# Tuning an antibody against a Pseudomonas DUF7683 protein

The starting design is an antibody Fv that rests loops from both chains on a DUF7683 domain-containing protein from Pseudomonas. All structures and binding effects here come from computation, not experiment.

Target sequence: MSFLIMGFEKGKDELVYEHEINLSVQDLMPVMKWSEITDCIGADFPISSAQAEEISDLALVSFPAGLNLYLSSCE

Starting design: VH: EVQLVESGAEVKKPGSSVKVSCKASGYTFTSSDIHWVRQAPGQGLEWMGGIDPKYDETYYAQKFQGRVTITADESTSTAYMELSSLRSEDTAVYYCARAIGPGRGYLDVWGQGTTVTVSS VL: QSALTQPASVSGSLGQSVTISCTGTSSDIRFGNYGSWYQQHPGKAPNLMIYETNRASGVSNRFSGSKSGNTASLTISGLQAEDEADYYCSSLPFEQKFVFGGGTKLTVL

Numbering runs sequentially along each chain. Heavy-chain D33 and D52 form salt bridges with target K33, while heavy-chain Y55 and E57 lie against a helix and P102 covers target D39 and F45. The light chain reaches target D13, F45, N68 and Y70. Each mutant is compared with the reference, the best design so far.

## Heavy-chain G103L + light-chain S26R + F31I

Heavy-chain G103 grazes target W34 and F45, light-chain S26 hydrogen-bonds to target D13, and light-chain F31 brushes target D44. What happens when all three change?

The mutant is predicted to bind worse. It has no reliable pose, so its contacts cannot explain why.

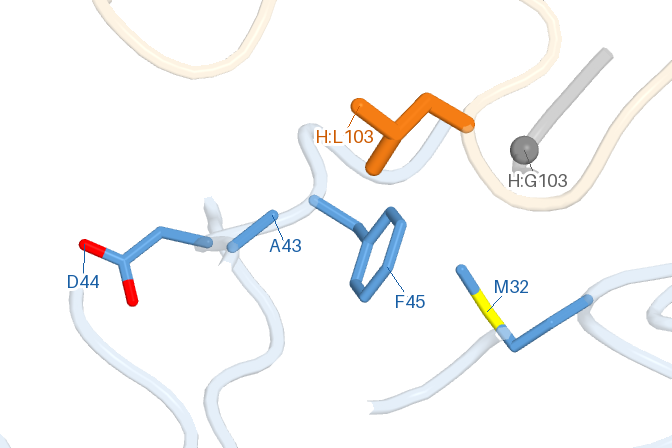
Heavy-chain G103L overlaid on the reference pose near target M32, D44 and F45, with the old side chain gray, the new orange and the target blue. The close-ups each come from a single predicted structure, whose polar contacts are dashed; the discussion ignores those that don't recur across predictions.

## Heavy-chain D52T + G103E + light-chain N33S

Can heavy-chain D52 give up its salt bridge to target K33 while G103 gains an acid and light-chain N33, skimming target D44, shrinks?

Predicted binding is worse, and placement is uncertain. Losing the charge pair is one plausible cause.

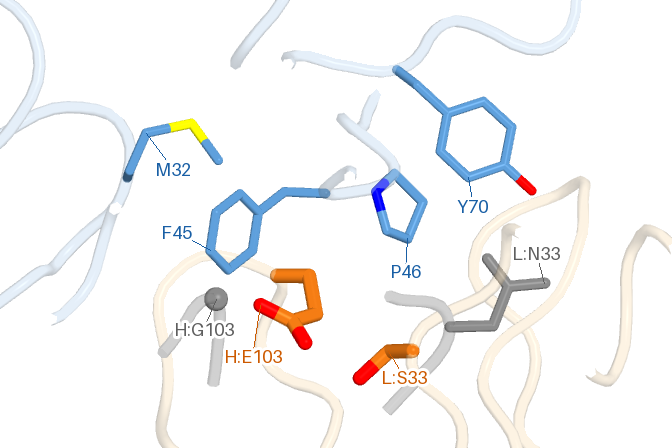
Heavy-chain G103E and light-chain N33S overlaid on the reference pose near target M32, F45 and P46.

## Light-chain Y34W + F94Y + Q96M

Light-chain Y34 rests on target F45, F94 on target N68 and Y70, and Q96 just reaches target S48 and Q51. How do different aromatics and a methionine fare?

This mutant is predicted to bind better and becomes the reference. The tryptophan makes no lasting contact, the tyrosine keeps target N68, and the methionine adds a faint touch on target P46. Heavy-chain R104 also stops leaning on target K33. None of this clearly explains the gain.

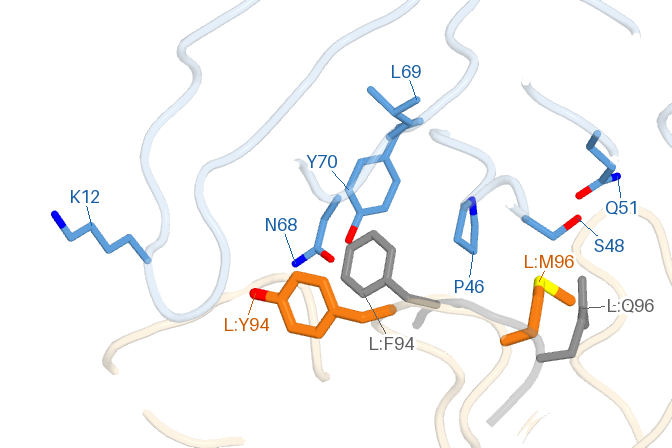
Light-chain F94Y and Q96M beside target P46, S48, N68 and Y70.

## Heavy-chain D52N + K54R + light-chain L92D

Heavy-chain D52 and K54 both meet target K33, with K54 also bonding to the target's P30 backbone. Light-chain L92 grazes target P46. What if their chemistry shifts?

The mutant is predicted to bind far worse, with no dependable pose. Asparagine cannot keep the salt bridge, and an acid may suit the nonpolar proline poorly.

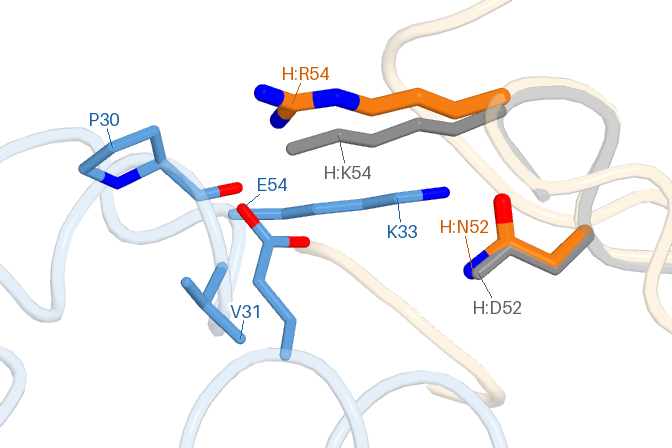
Heavy-chain K54R and D52N overlaid on the reference pose near target P30, K33 and E54.

## Heavy-chain S32T + light-chain I29V + R30F

Light-chain R30 pairs with target D13 and lies across target F8 and Y70. Light-chain I29 has no stable contact, and heavy-chain S32 skims target K33. How much do they matter?

Predicted binding is about the same, so the reference stays. The arginine's contacts vanish, but light-chain S27 gains a hydrogen bond to target D13, which may compensate.

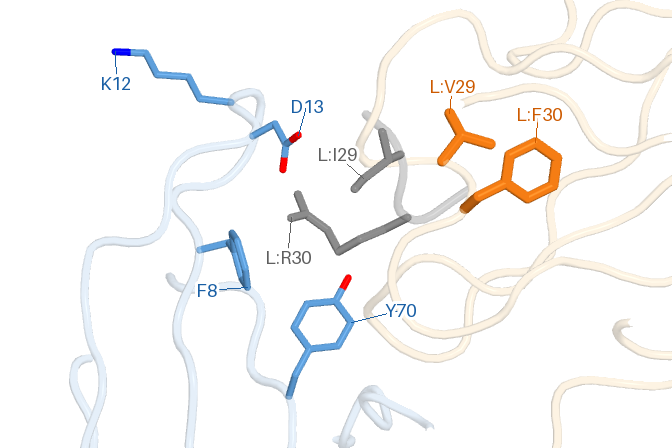
Light-chain R30F and I29V near target F8, D13 and Y70.

## Heavy-chain E57D + light-chain E95D + M96Q

Heavy-chain E57 hydrogen-bonds to target S48 and the backbone of S49 and A50, while light-chain E95 pairs with target K10. What if both acids shorten and the lightly engaged light-chain M96 reverts?

Binding is predicted to be far worse, and the pose is unresolved. Aspartate keeps the charge but may lack the reach.

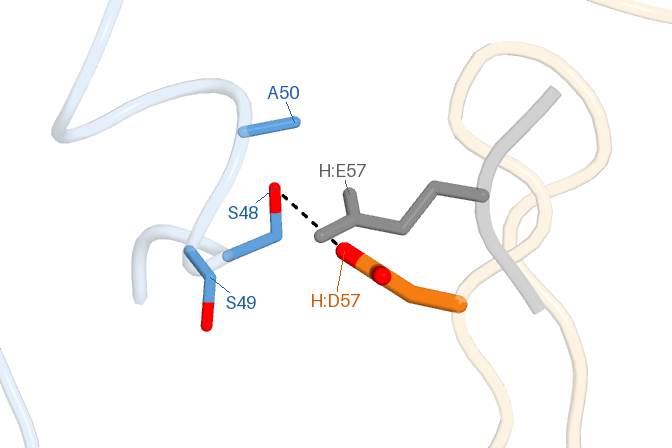
Heavy-chain E57D beside target S48, S49 and A50.

## Heavy-chain Y59N + light-chain R30E + W34H

Heavy-chain Y59 sits against target S48, light-chain R30 pairs with target D13, and light-chain W34 has no regular partner. What follows from trimming both aromatic side chains and reversing the charge?

The mutant is predicted to bind worse. Without a trustworthy pose, repulsion from target D13 and lost ring packing are only suspects.

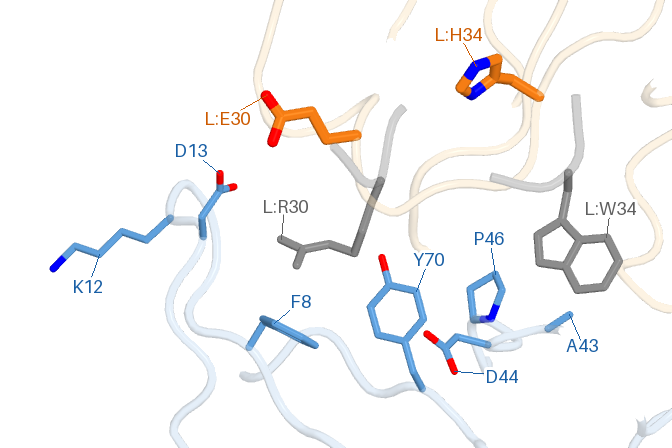
Light-chain R30E and W34H near target F8, D13, D44 and Y70.

## Heavy-chain D52Y + P102Y + light-chain W34Y

Heavy-chain P102 covers target D39 and F45, and its backbone bonds to target W34. Would tyrosine suit this site, the salt-bridging heavy-chain D52 and the unengaged light-chain W34?

Predicted binding is far worse, with no clear placement. The heavy-chain rings may crowd the interface, and target K33 loses an acidic partner.

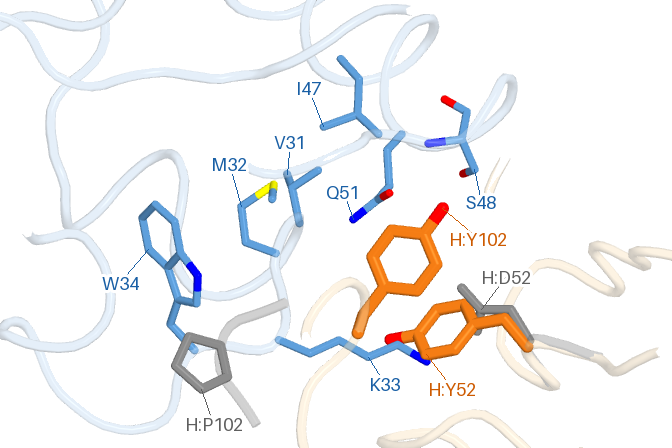
Heavy-chain P102Y and D52Y overlaid on the reference pose near target K33, W34 and Q51.

## Heavy-chain K54L + P102Y + R104S

Heavy-chain K54 and R104 both hold positive charge near target K33. What if both go neutral while tyrosine replaces the proline over target F45?

This mutant is predicted to bind far worse and finds no convincing pose. Easing repulsion ought to help, so suspicion falls on the recurring P102Y.

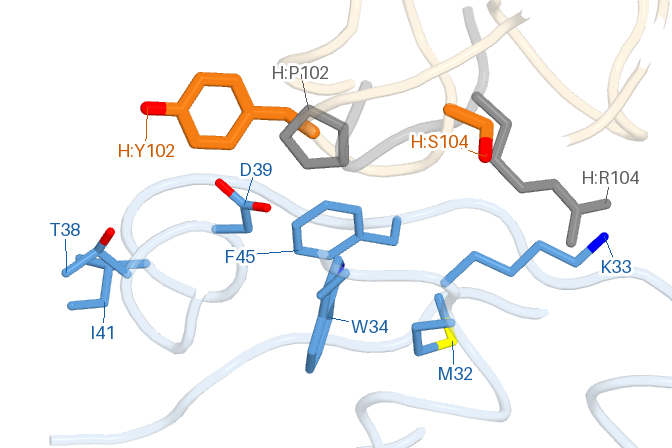
Heavy-chain P102Y and R104S near target K33, D39 and F45.

## Heavy-chain G103K + light-chain Y94L + E95R

Heavy-chain G103 brushes target F45, light-chain Y94 rests on target N68, and light-chain E95 bridges to target K10. How do two positive charges and a leucine do?

They are predicted to bind far worse. The geometry is uncertain, but arginine would turn attraction to target K10 into repulsion.

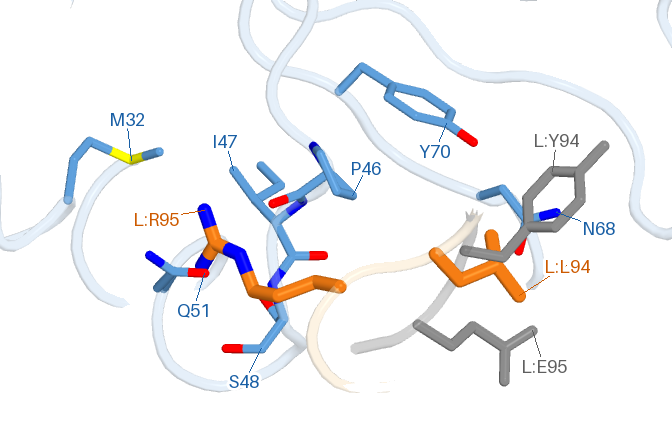
Light-chain E95R and Y94L overlaid on the reference pose near target P46, N68 and Y70.

## Heavy-chain G103W + R104Q + light-chain S27R

Heavy-chain G103 and R104 sit by target F45 and K33 respectively, and light-chain S27 grazes target D13. Is there room to enlarge the two small residues while neutralizing the arginine?

The mutant is predicted to bind far worse, without a settled pose. Every G103 replacement has accompanied a loss, suggesting that this loop needs glycine's size or flexibility.

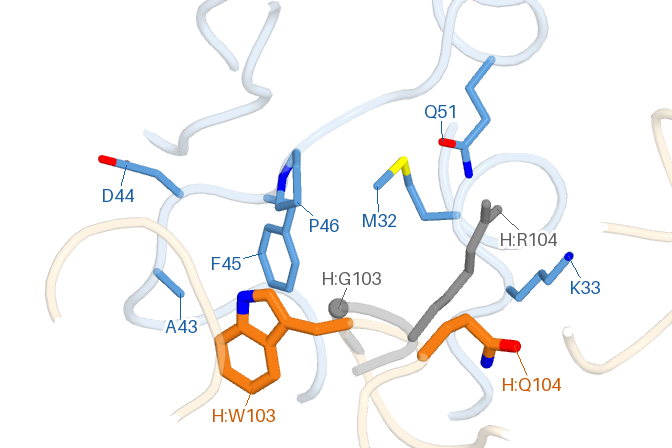
Heavy-chain R104Q and G103W near target K33, F45 and Q51.

## Heavy-chain K54Y + Y59F + light-chain L92Y

Heavy-chain K54 contacts target P30 and K33, heavy-chain Y59 meets target S48, and light-chain L92 skims target P46. What does an aromatic at each site do?

The combination is predicted to bind better and becomes the reference. Both new tyrosines touch only lightly, the phenylalanine stays on target S48, and heavy-chain Y55 gains packing against target Q51. The benefit may be indirect, through a better-seated CDR-H2 loop.

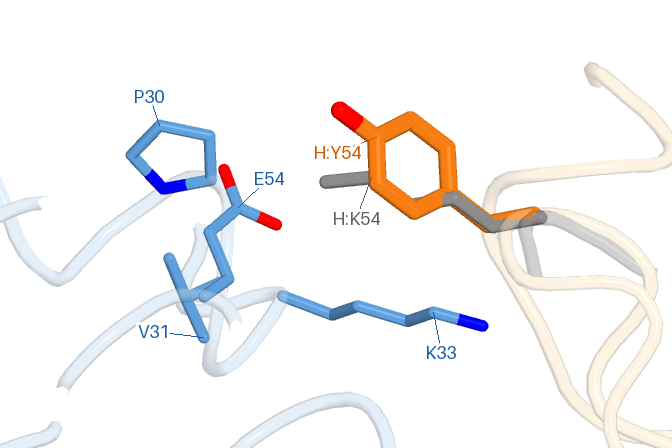
Heavy-chain K54Y near target P30, K33 and E54.

## Heavy-chain R104G + light-chain N33L + P93V

Heavy-chain R104 now bonds to target Q51 but remains near the like-charged target K33. Light-chain N33 has no consistent contact, and the light-chain P93 backbone bonds to target Y70. What comes of removing the arginine and introducing leucine and valine?

This mutant is predicted to bind better and takes over as the reference. The leucine settles on target F45, light-chain Y92 packs against target P46, and the light-chain F31 and Y94 backbones bond to target Y70. Heavy-chain P102 loses its backbone bond. Reduced repulsion and extra nonpolar contact could both contribute.

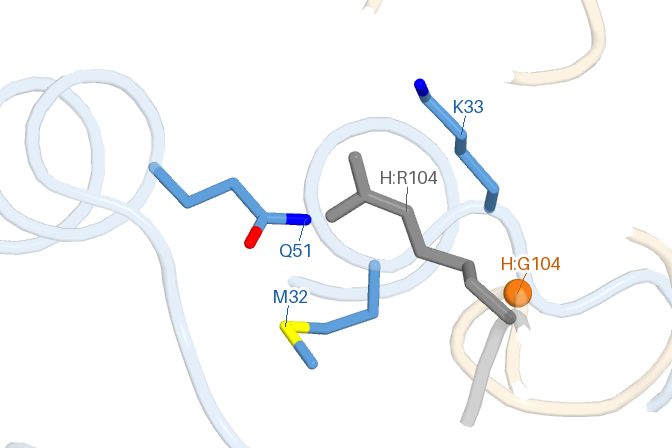
Heavy-chain R104G near target M32, K33 and Q51.

## Heavy-chain G101S + light-chain S26N + L33N

Heavy-chain G101 has no stable contact, light-chain S26 bonds to target D13, and light-chain L33 covers target F45. Would serine and two asparagines serve?

Predicted binding is worse. The serine gains hydrogen bonds to target D39 and the K33 backbone, but the asparagines lose their predecessors' contacts, which seem to matter more.

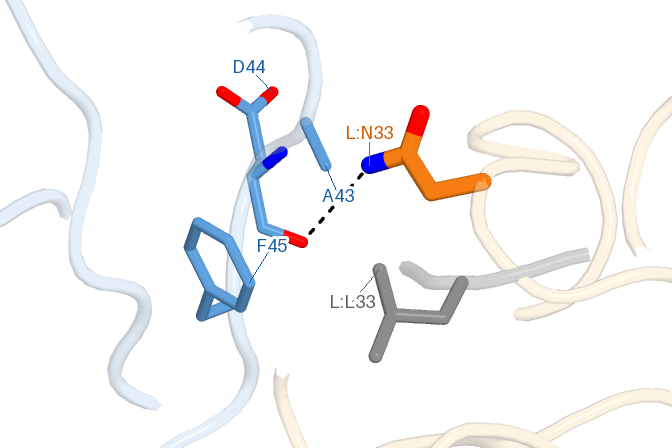
Light-chain L33N beside target A43, D44 and F45.

## Heavy-chain D33W + light-chain F31V + V93I

Heavy-chain D33 bridges to target K33, light-chain F31 lies on target F8 and Y70, and light-chain V93 grazes target P46 and Y70. Can hydrophobic substitutes stand in?

The mutant is predicted to bind about as well, leaving the reference in place. Tryptophan packs against target K33, perhaps offsetting the lost salt bridge, and light-chain V31 still meets both target rings.

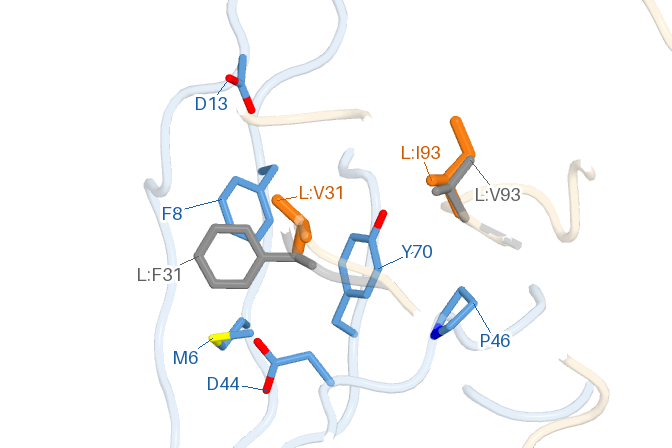
Light-chain F31V and V93I near target F8, P46 and Y70.

## Heavy-chain Y55F + F59N + light-chain M96D

Heavy-chain Y55 lies along target A50, Q51 and E54, hydrogen-bonding to the last. Heavy-chain F59 meets target S48, and light-chain M96 now spans target P46, I47 and S48. What if each changes polarity?

Binding is predicted to be far worse, with no credible pose. The missing hydroxyl, the lost ring or a charge against nonpolar residues could each be responsible.

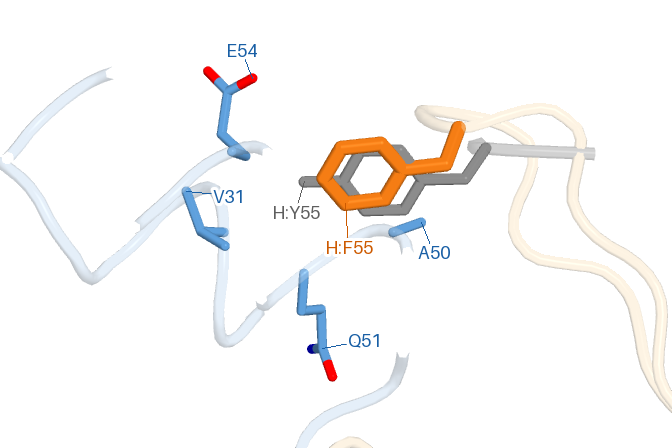
Heavy-chain Y55F beside target A50, Q51 and E54.

## Heavy-chain F59Y + P102L + light-chain F31G

Heavy-chain F59 rests on target S48, heavy-chain P102 on target D39 and F45, and light-chain F31 on target F8 and Y70. How does reshaping all three play out?

Predicted binding is essentially unchanged, and the reference stands. The tyrosine keeps target S48 and the leucine keeps target D39. Light-chain R30 moves onto target F8 and Y70, apparently covering for the missing ring.

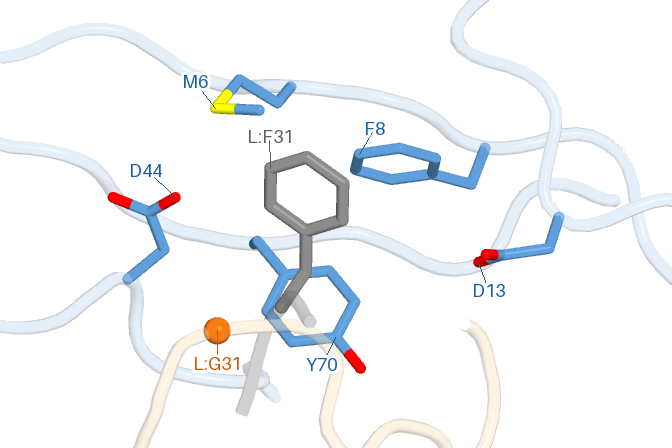
Light-chain F31G near target F8, D44 and Y70.

## Heavy-chain D33Y + Y55Q + light-chain V93Y

Heavy-chain D33 pairs with target K33, heavy-chain Y55 holds the helix around target E54, and light-chain V93 brushes target P46 and Y70. What if one ring leaves and two arrive?

The mutant is predicted to bind far worse and cannot be placed reliably. Since heavy-chain position 33 accepted tryptophan, losing Y55 or crowding light-chain position 93 seems the likelier cause.

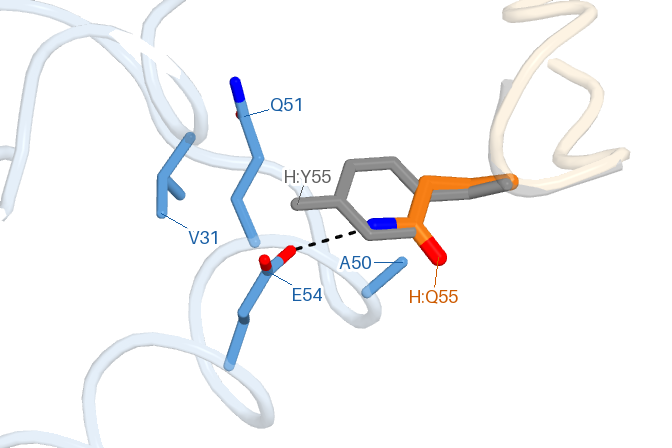
Heavy-chain Y55Q beside target A50, Q51 and E54.

## The resulting design

The best design carries heavy-chain K54Y + Y59F + R104G and light-chain N33L + Y34W + L92Y + P93V + F94Y + Q96M. It is predicted to bind far better than the start, with moderate confidence in the modelled interface.

Final sequence: VH: EVQLVESGAEVKKPGSSVKVSCKASGYTFTSSDIHWVRQAPGQGLEWMGGIDPYYDETFYAQKFQGRVTITADESTSTAYMELSSLRSEDTAVYYCARAIGPGGGYLDVWGQGTTVTVSS VL: QSALTQPASVSGSLGQSVTISCTGTSSDIRFGLWGSWYQQHPGKAPNLMIYETNRASGVSNRFSGSKSGNTASLTISGLQAEDEADYYCSSYVYEMKFVFGGGTKLTVL

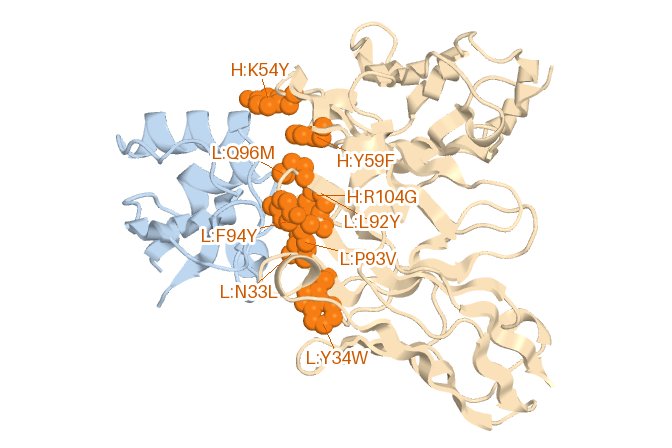
The final complex, with the target pale blue, the binder pale orange and side chains that differ from the start as orange spheres.

## What this target wants

Because mutations always came in groups, single-position lessons are inferences.

On the heavy chain, the predictions favor D52 facing target K33, a full-length glutamate at 57 reaching target S48 to A50, tyrosine at 55 against target E54, and an aromatic at 59. Glycine suits 103 and 104. On the light chain, they favor nonpolar L33 and M96 along target F45 to I47, tyrosines at 92 and 94 against target P46, N68 and Y70, S26 by target D13, and E95 opposite target K10. Heavy-chain 33 and light-chain 30 and 31 accept some substitutions.

The predictions argue against a side chain at heavy-chain 103, a large ring at heavy-chain 102, acids at light-chain 30, 92 or 96, and shortening or removing the three key acids.